# Nanobody substitutions against guanylate kinase

The nanobody covers two neighbouring surfaces of guanylate kinase from Euteleostomi. One is a helical face, where small hydrophobic side chains lie among charged ones. The other is a patch of strands and loops bearing aromatic rings, acidic groups and arginine.

Target sequence: MLRRPLAGLAAAALGRAPPDGMSGPRPVVLSGPSGAGKSTLLKRLLQEHSGIFGFSVSHTTRNPRPGEENGKDYYFVTREVMQRDIAAGDFIEHAEFSGNLYGTSKVAVQAVQAMNRICVLDVDLQGVRNIKATDLRPIYISVQPPSLHVLEQRLRQRNTETEESLVKRLAAAQADMESSKEPGLFDVVIINDSLDQAYAELKEALSEEIKKAQRTG

Starting nanobody: QVQLVESGGGSVQAGGSLRLSCAASGSISNIIVMGWYRQAPGKQRELVAAIFTDLSTYYADFVKGRFTISRDNAKNTVYLQMNSLKPEDTAVYYCKATETNYRGGDDFYDYWGQGTQVTVSS

Here is the predicted structure of the unmutated complex.
């Protein structure tokens, strides 16, 4: 004798949205230094699984750089607006850097989740730690180069770096790589030595969430 | 804010040694690299040496073997030991500290000391 609960059907028939945080795909935090191959891996994942991912575009109070677009790279807002919205509890996490505020909006994440899509969060290491203090419970994935030497080679091949710029990028990458070894900080650390192997590891780490996002509700 | 206070500059004869110090204070938790730059009259400021948070080091090609950078994390102080000094080393030496917000790895902010004069006479 198989029977669906009438209460669940009645709630859907009345048009009221049921609580569902238990049924949707978990967000994913994708972290790692510039040049580790995060964008390449993500682009390949999106091409293979079109329509099941969404991005949480961060907010910032800094001015756009040349080539940056509002709503794509960041939502560029005034400090006064962002401080008001922080005080109203509109941000999952926020931080200040060099006189500018940065943050991840609750509404932006919720909008992606409402579409039954995997929300990709592109946050820094401080953002990773700040999100751990919340009940969001994303999957934390770090993508790392095999070594600083390999990263240095990749960055030098771009032929656009001064020695000063290269030192800064390597210093940031060194700090990121050391933090990726911190127990409990990341659920998965992917060493991108081979793009095909790293991609297979990324797919495996997200396999359950991909299945959840592919189920139509 | 980060403040950097340099010391140890001065005049020496060629072949001599000097030890520069740079003490960092303030909000230093996000500093990822410290280093020394120099600027001779009429020339651009150039990187001399840098030290990362894991104490690994970088040296410009022109100082290989003569200078040693080191860091005392307890004192938040970076040192540049300069040996076998040449008249070409005459410059104002600046300490720099770089912080990052870690978002994308490309947002940096530099703090500079006021500089200390090094003069090497022949």
């Amino acid at each position: 004798m198989l029977r669906r609960p009438l209460a669940g059907l009645a709630a859907a028939a009345l048009g009221r949205a049921p609580p569902d945080g238990m049924s949707g795909p978990r967000p994913v935090v994708l972290s790692g230094p510039s040049g580790a191959g995060k964008s390449t891996l993500l682009k390949r994942l999106l091409q293979e699984h079109s329509g099941i991912f969404g991005f949480s575009v961060s907010h910032t109070t800094r001015n756009p750089r040349p080539g940056e677009e509002n709503g794509k790279d960041y939502y560029f807002v005034t400090r006064e607006v962002m401080q008001r919205d922080i005080a109203a509890g509109d941000f999952i996490e926020h931080a200040e850097f060099s006189g500018n505020l940065y943050g991840t909006s609750k509404v932006a994440v919720q909008a992606v989740q409402a579409m039954n899509r995997i929300c990709v969060l592109d946050v820094d290491l401080q953002g990773v730690r700040n999100i751990k203090a919340t009940d969001l419970r994303p999957i934390y994935i770090s993508v790392q180069p095999p070594s600083l030497h390999v990263l240095e080679q990749r960055l030098r091949q771009r032929n656009t770096e001064t020695e000063e710029s290269l030192v800064k990028r390597l210093a940031a990458a060194q700090a990121d790589m050391e933090s990726s070894k911190e127990p409990g900080l990341f659920d998965v650390v992917i060493i991108n030595d081979s793009l095909d192997q790293a991609y297979a590891e990324l797919k495996e780490a997200l396999s359950e969430e991909i299945k959840k996002a592919q189920r139509t509700g | 804010q980060v403040q950097l206070v340099e010391s140890g500059g001065g005049s020496v004869q060629a072949g001599g040694s000097l030890r520069l110090s740079c003490a960092a204070s303030g909000s230093i938790s996000n500093i990822i690299v410290m280093g020394w730059y120099r600027q001779a009259p009429g020339k651009q400021r150039e990187l001399v040496a840098a030290i990362f948070t894991d104490l690994s080091t970088y040296y410009a090609d022109f100082v290989k073997g003569r200078f040693t950078i080191s860091r005392d994390n307890a004192k938040n102080t970076v040192y540049l030991q300069m040996n076998s000094l040449k008249p070409e080393d005459t410059a104002v030496y600046y300490c720099k500290a770089t912080e990052t917000n870690y978002r994308g790895g490309d947002d940096f902010y530099d703090y500079w000391g006021q500089g200390t004069q090094v003069t090497v006479s022949s």

Nothing here is measured in a lab: the structures are predicted, and each effect is judged by how the model scores the interface. Numbering runs sequentially along each chain, without an antibody scheme. Each mutant is built from and compared with the baseline, the best design so far.

## 1. N30R/D54S/D107E

N30R/D54S/D107E scores above the starting design and becomes the baseline. In CDR1, where Asn30 has no stable partner, Arg30 forms a salt bridge with target Asp124 and hydrogen-bonds to the backbone of target Glu96. In CDR2, Ser54 removes a negative charge near target Glu178 and hydrogen-bonds to target Gln174. In CDR3, the longer Glu107 keeps the bridge to target Arg65 and also reaches target Arg62. Better charge matching plausibly helps, though no substitution is isolated.

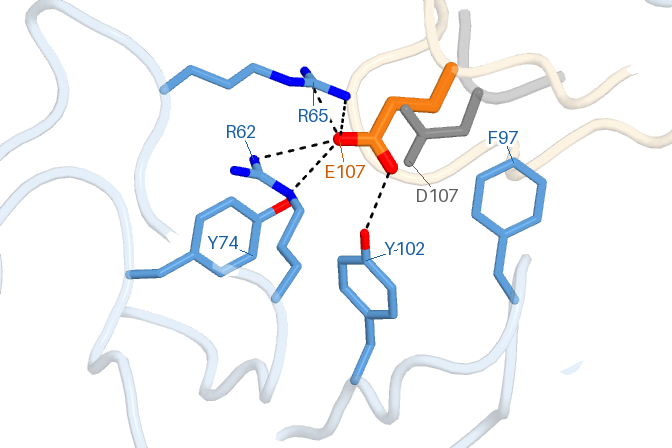
D107E beside target Arg62, Arg65 and Phe97, with the old side chain gray, the new one orange and target residues blue. Throughout, dashed lines are the polar contacts of just the one model drawn; the text counts only contacts that most of the models share.

## 2. S56R/T100P/G105S

S56R/T100P/G105S scores about level with the baseline and is not kept. CDR2 position 56 trades a hydrogen bond to target Gln174 for a salt bridge with target Glu152 and contact with target Leu148. CDR3 positions 100 and 105 make little contact before or after. Gains and losses may simply cancel.

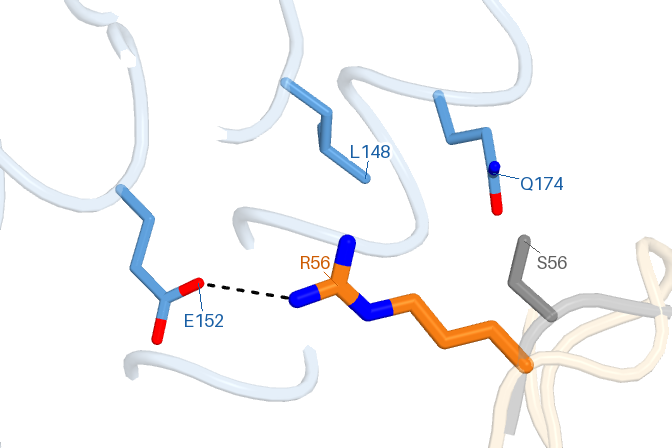
S56R with target Leu148, Glu152 and Gln174.

## 3. E99Q/Y102W/R103G

E99Q/Y102W/R103G is predicted to weaken binding greatly. In CDR3, glycine forfeits Arg103's salt bridge with target Glu93 and its packing against target Tyr74, Tyr102 and Val123. The binder's ring at 102 shifts from target Asp124 and Ala172 to Gln126, and binder Gln99 loses a hydrogen bond to the backbone of target Ser98. Removing the well-connected arginine is a likely cause, but the other substitutions may share the blame.

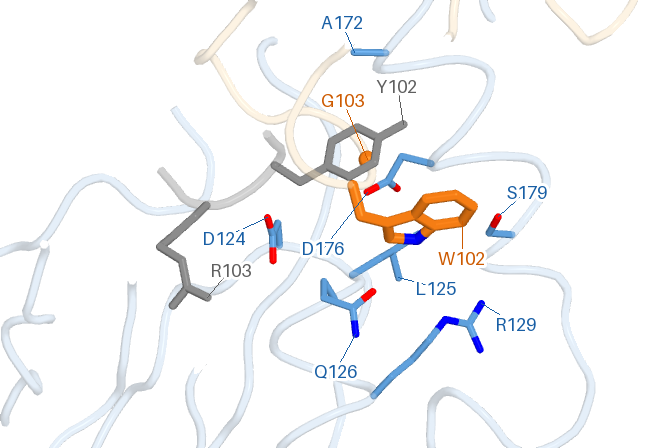
R103G and Y102W near target Asp124, Gln126 and Ala172, with the old binder overlaid on the new pose.

## 4. I32F/F52Y/Y102K

The predicted effect of I32F/F52Y/Y102K is strongly negative. In the baseline, CDR1 Ile32 and CDR2 Phe52 cover the target helix around Ala171, while binder Tyr102 lies against target Asp124 and Ala172. Extra bulk against the alanines could spoil a close fit, but the mutant cannot be placed reliably, so there are no new contacts to interpret.

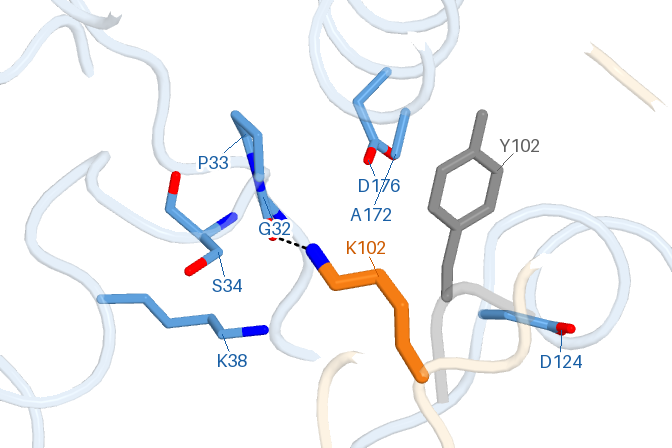
Y102K with target Lys38, Asp124, Ala172 and Asp176.

## 5. E107Q/D110E

E107Q/D110E is expected to reduce affinity. In CDR3, neutral Gln107 still rests against target Arg65 but loses the salt bridges to target Arg62 and Arg65, along with contacts to target Phe97 and Tyr102. Binder Glu110 preserves the bridge to target Lys168, which points to the lost charge at 107 as the likelier cause.

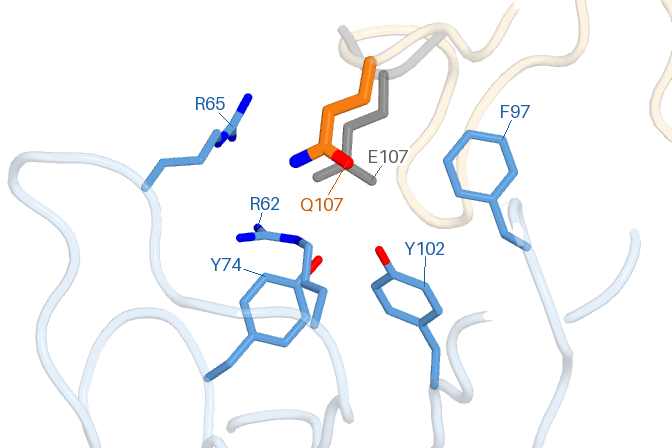
E107Q with target Arg62, Arg65, Phe97 and Tyr102.

## 6. R30G/F52I/S54N

R30G/F52I/S54N scores below the baseline. Binder Gly30 gives up the arginine's links to target Glu96 and Asp124, and the smaller Ile52 in CDR2 no longer reaches target Leu170. Binder Asn54 hydrogen-bonds to target Glu178 instead of Gln174, an exchange that apparently does not offset those losses.

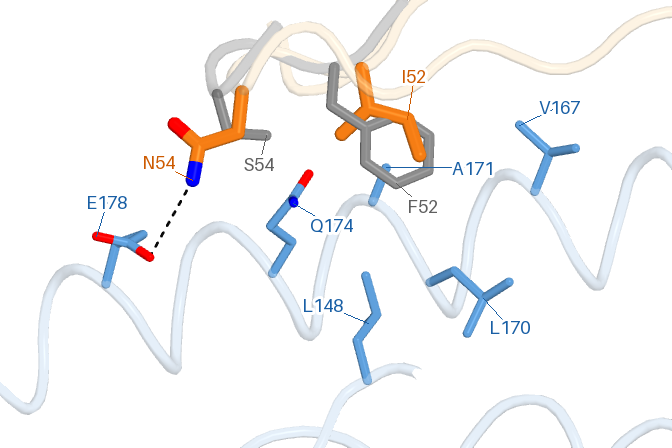
F52I and S54N with target Leu170, Ala171, Gln174 and Glu178.

## 7. F52N/T98N/F108Q

F52N/T98N/F108Q scores far below the baseline, and its placement on the target is uncertain. All three original side chains lie on one target helix: binder Phe52 on Leu170, Ala171 and Gln174, binder Thr98 on Lys168, and binder Phe108 on Lys168, Arg169 and Ala172. Polar amides probably make poor replacements for rings that cover methyl groups and the hydrocarbon stems of long side chains.

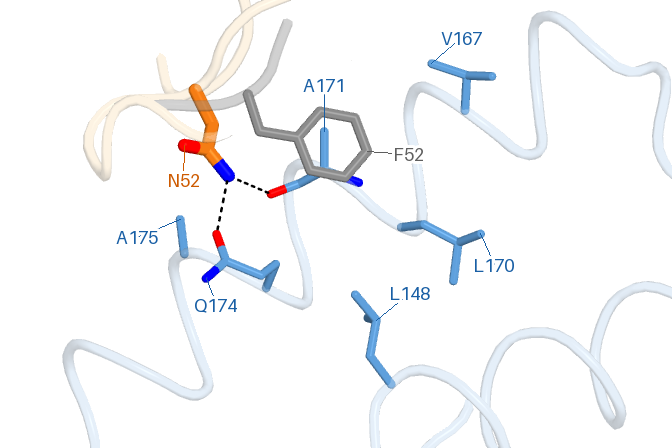
F52N with target Leu170, Ala171 and Gln174.

## 8. K96S/F108M/D110M

K96S/F108M/D110M is expected to reduce affinity sharply. CDR3 loses its complementary salt bridges, from binder Lys96 to target Glu164 and from binder Asp110 to target Lys168. Binder Met108 also misses target Ala172, which the phenylalanine reaches. Lys96 and Asp110 each sit near a like charge too, but relieving that repulsion seems insufficient to repay the losses.

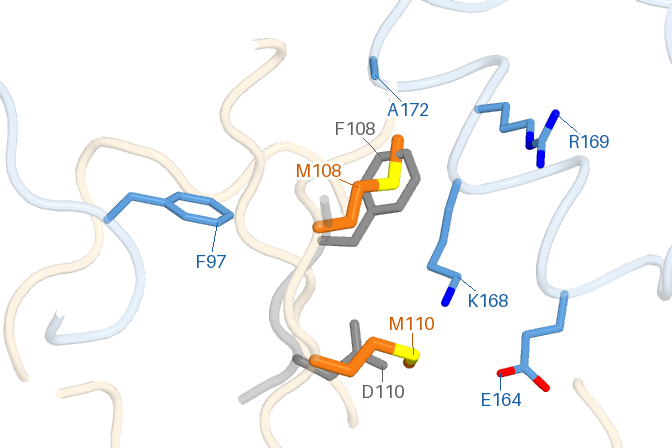
F108M and D110M with target Glu164, Lys168, Arg169 and Ala172.

## 9. N101R/D106L/Y109E

For N101R/D106L/Y109E, the predicted effect is negative. In CDR3, leucine cannot reproduce Asp106's salt bridge with target Arg169 or its hydrogen bond to target Ser34. Binder Arg101 stays against target Phe97, and binder Glu109 hydrogen-bonds to target Ser98, where the tyrosine packs. The missing aspartate is a reasonable suspect, although binder Arg30 also loses its bridge to target Asp124.

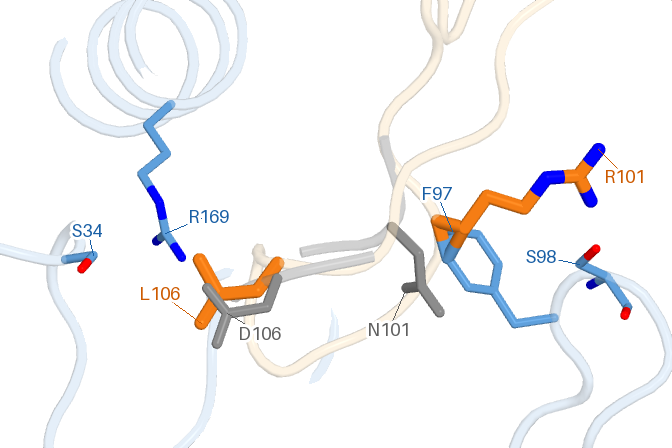
N101R and D106L near target Ser34, Phe97 and Arg169, with the old binder overlaid on the new pose.

## 10. S56R/Y102P

S56R/Y102P is predicted to strengthen binding, and both substitutions enter the baseline. Whereas binder Tyr102 lies against target Asp124 and Ala172, the compact proline nestles against target Ala95, Phe97 and Tyr102, and its backbone hydrogen-bonds to that of target Asp124. Binder Arg56 again pairs with target Glu152, while binder Glu107 loses its links to target Arg62 and Tyr102.

Proline stacks well on aromatic rings and may stiffen CDR3. Since mutant 2 contains S56R without a net gain, the proline is the likelier contributor, though neither is tested alone.

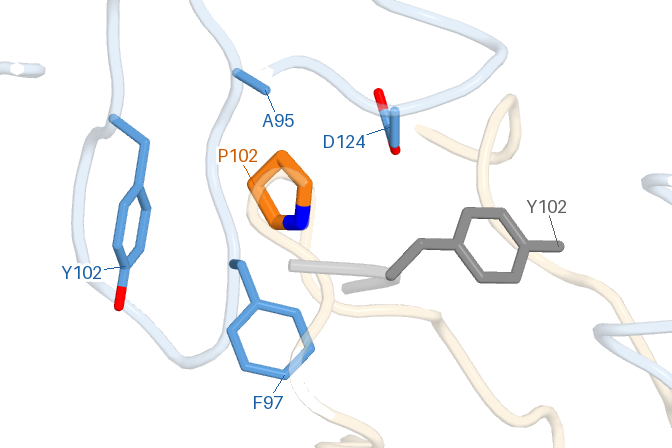
Y102P near target Ala95, Phe97, Tyr102 and Asp124, with the old binder overlaid on the new pose.

## 11. R30H/V33W/F52I

R30H/V33W/F52I has a large negative predicted effect and yields no trustworthy model of the complex. In the baseline, binder Arg30 pairs with target Asp124, and binder Val33 and Phe52 both meet target Ala171. Histidine is shorter than arginine and mostly neutral, and tryptophan could crowd the helix, but these explanations remain conjecture.

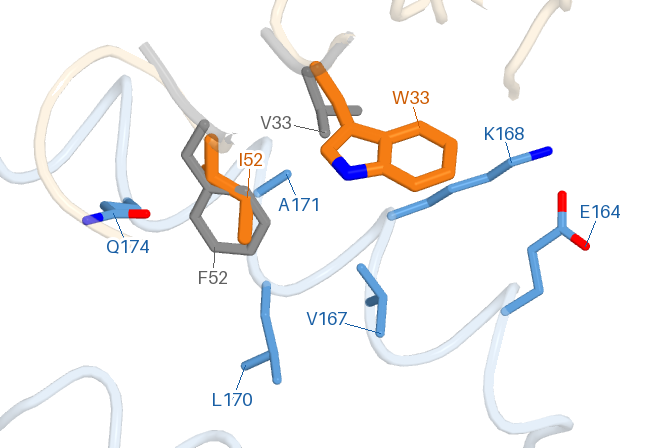
F52I and V33W with target Val167, Leu170 and Ala171.

## 12. T100N/D110Q

T100N/D110Q is predicted to weaken binding. Binder position 100 stays marginal to the interface, while neutral Gln110 only grazes target Lys168 where aspartate forms a salt bridge. The bridge from binder Arg30 to target Asp124 also disappears. Together with mutant 8, this suggests that an acid at 110 is useful despite nearby target Glu164.

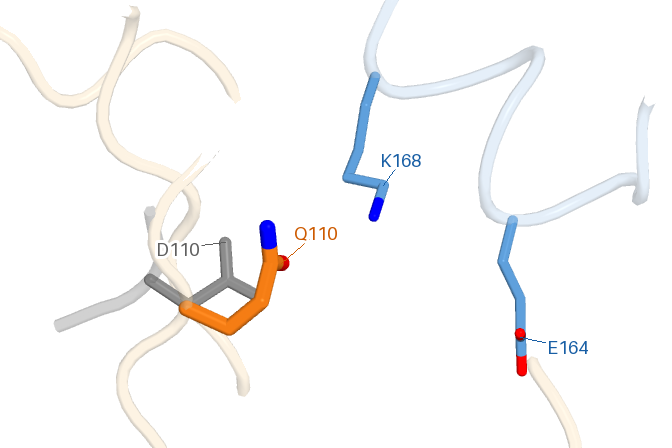
D110Q with target Glu164 and Lys168.

## 13. S29R/T53N

With S29R/T53N, the design scores below the baseline. In CDR1, Arg29 loses the serine's contact with target Gln126, and in CDR2, Asn53 loses the threonine's faint contact with target Ala175. Neither finds a new partner. Binder Arg103 also lets go of target Tyr74 and Thr104, so the effect may be indirect; the local contacts explain little.

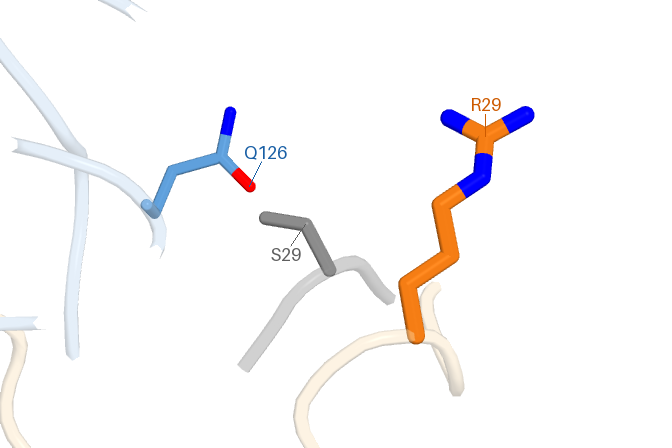
S29R with target Gln126.

## 14. S29G/R56S/N101V

Reduced affinity is expected for S29G/R56S/N101V. Binder Gly29 loses contact with target Gln126, and binder Ser56 exchanges the salt bridge to target Glu152 for a hydrogen bond to target Gln174. In CDR3, Val101 keeps target Phe97 and adds target Tyr102, but nearby Arg103 loses contacts with target Ser58 and Thr104. The extra hydrophobic contact appears not to compensate.

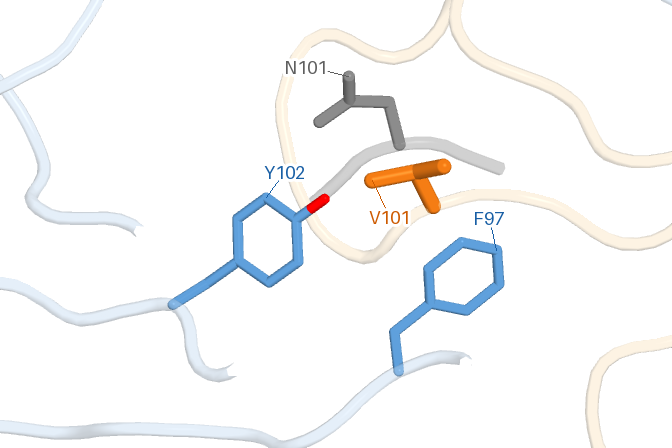
N101V with target Phe97 and Tyr102.

## 15. T100P/G104N/G105S

The predicted effect of T100P/G104N/G105S is positive, and all three substitutions are carried forward. Direct contacts do not explain it, as these CDR3 positions at most brush the target before and after. Elsewhere, binder Arg30 gains packing on target Ala95, as does binder Pro102 on target Asp124.

Adding a proline and replacing two glycines may steady the loop. Because T100P and G105S also occur in the neutral mutant 2, any such benefit may depend on Asn104 or on the Pro102 now in the binder.

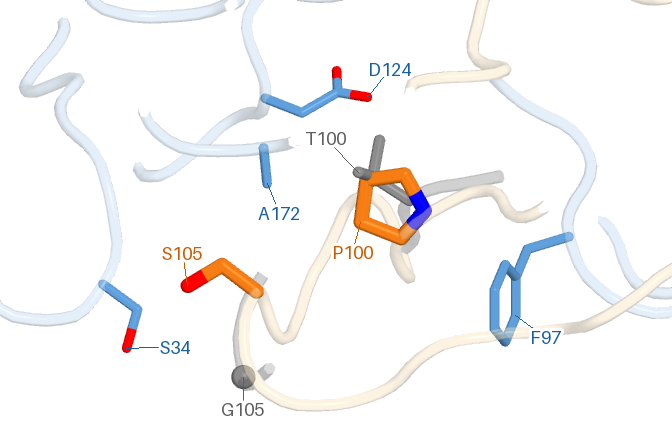
T100P and G105S with target Ser34, Phe97, Asp124 and Ala172.

## 16. F52Y/Y58W/Y109N

F52Y/Y58W/Y109N leaves predicted binding about unchanged, so the baseline stands. In CDR2, Tyr52 retains the phenylalanine's packing and adds a hydrogen bond to the backbone of target Val167, while Trp58 stays on that valine and also engages target Glu163. Binder Asn109 keeps the contacts with target Phe97 and Ser98. Tyrosine at 52 is tolerated here, hinting that mutant 4 suffers mainly from its other substitutions.

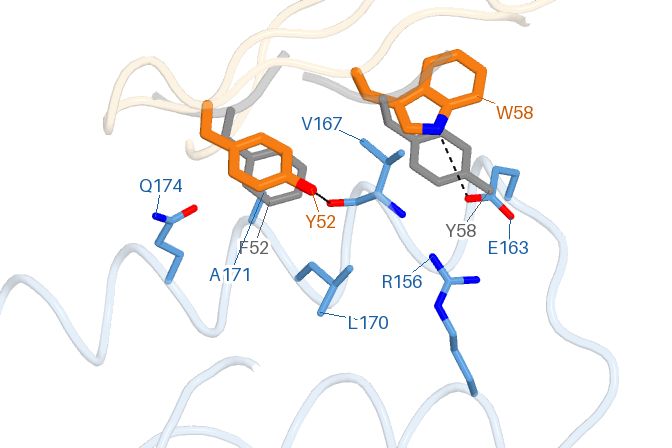
F52Y and Y58W with target Glu163, Val167, Leu170 and Ala171.

## 17. I32M/P100F/E107V

A steep reduction in affinity is expected from I32M/P100F/E107V. Binder Met32 keeps the isoleucine's contacts with target Ala171 and Ala172. Binder Val107 stays on target Phe97 but cannot form the salt bridge with target Arg65. Binder Phe100 reaches target Lys168 and Ala172, which the proline does not. The lost charge and a reshaped CDR3 could both outweigh that added packing.

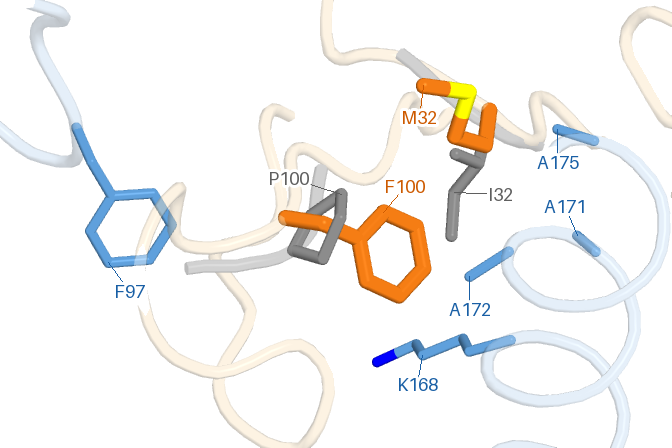
I32M and P100F with target Phe97, Lys168, Ala171 and Ala172.

## 18. F52N/S54R/P102T

F52N/S54R/P102T scores far below the baseline. Binder Asn52 hydrogen-bonds to target Gln174 but abandons target Leu170 and Ala171. Binder Thr102 makes a backbone hydrogen bond to target Asp124 but lacks the proline's packing against target Ala95, Phe97 and Tyr102. A new salt bridge from binder Arg54 to target Glu178 seems unable to make up for hydrophobic losses on both surfaces.

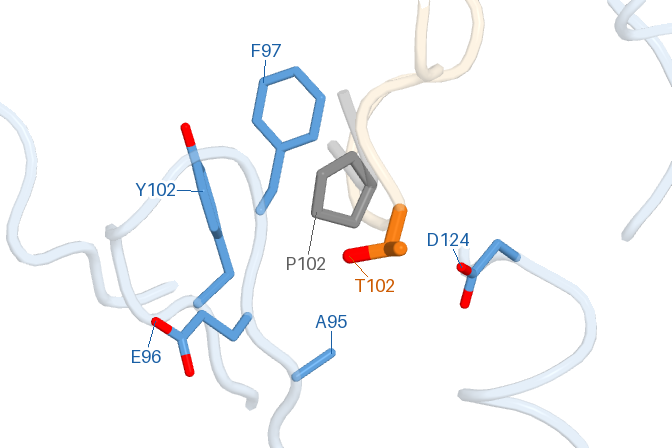
P102T with target Ala95, Phe97, Tyr102 and Asp124.

## The best design

Mutant 15 is the best overall, scoring far above the start with a confidently predicted interface. It carries N30R/D54S/S56R/T100P/Y102P/G104N/G105S/D107E.

Final sequence: QVQLVESGGGSVQAGGSLRLSCAASGSISRIIVMGWYRQAPGKQRELVAAIFTSLRTYYADFVKGRFTISRDNAKNTVYLQMNSLKPEDTAVYYCKATEPNPRNSDEFYDYWGQGTQVTVSS

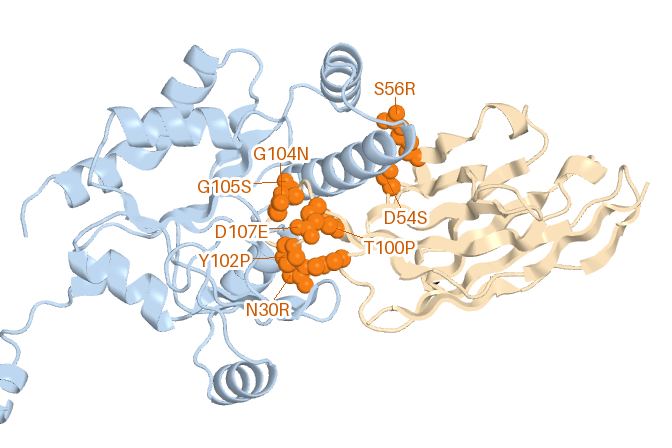
The whole final complex, with the target pale blue, the binder pale orange and side chains that differ from the start as orange spheres.

## What this target wants from a binder

On the target helix from Val167 to Gln174, the predictions favor hydrophobic cover: binder Ile32 and Val33, an aromatic ring at 52, and Phe108. Around that cover they favor matched charges, with binder Arg56, Lys96, Asp106 and Asp110 facing target Glu152, Glu164, Arg169 and Lys168, respectively. A small, neutral hydrogen-bonding residue at binder position 54 suits target Gln174.

On the strands and loops, the favored arrangement puts binder Pro102 against target Phe97 and Tyr102. Binder Arg30, Arg103 and Glu107 pair with target Asp124, Glu93 and Arg65, respectively. A CDR3 with more proline and less glycine also appears helpful.

The predictions argue against neutralizing these salt bridges, replacing the rings at binder positions 52 and 108 with non-aromatic side chains, and placing bulky rings at 32 or 33. Extra contacts alone do not ensure a gain. Since every mutant combines substitutions, each single-position preference is an inference.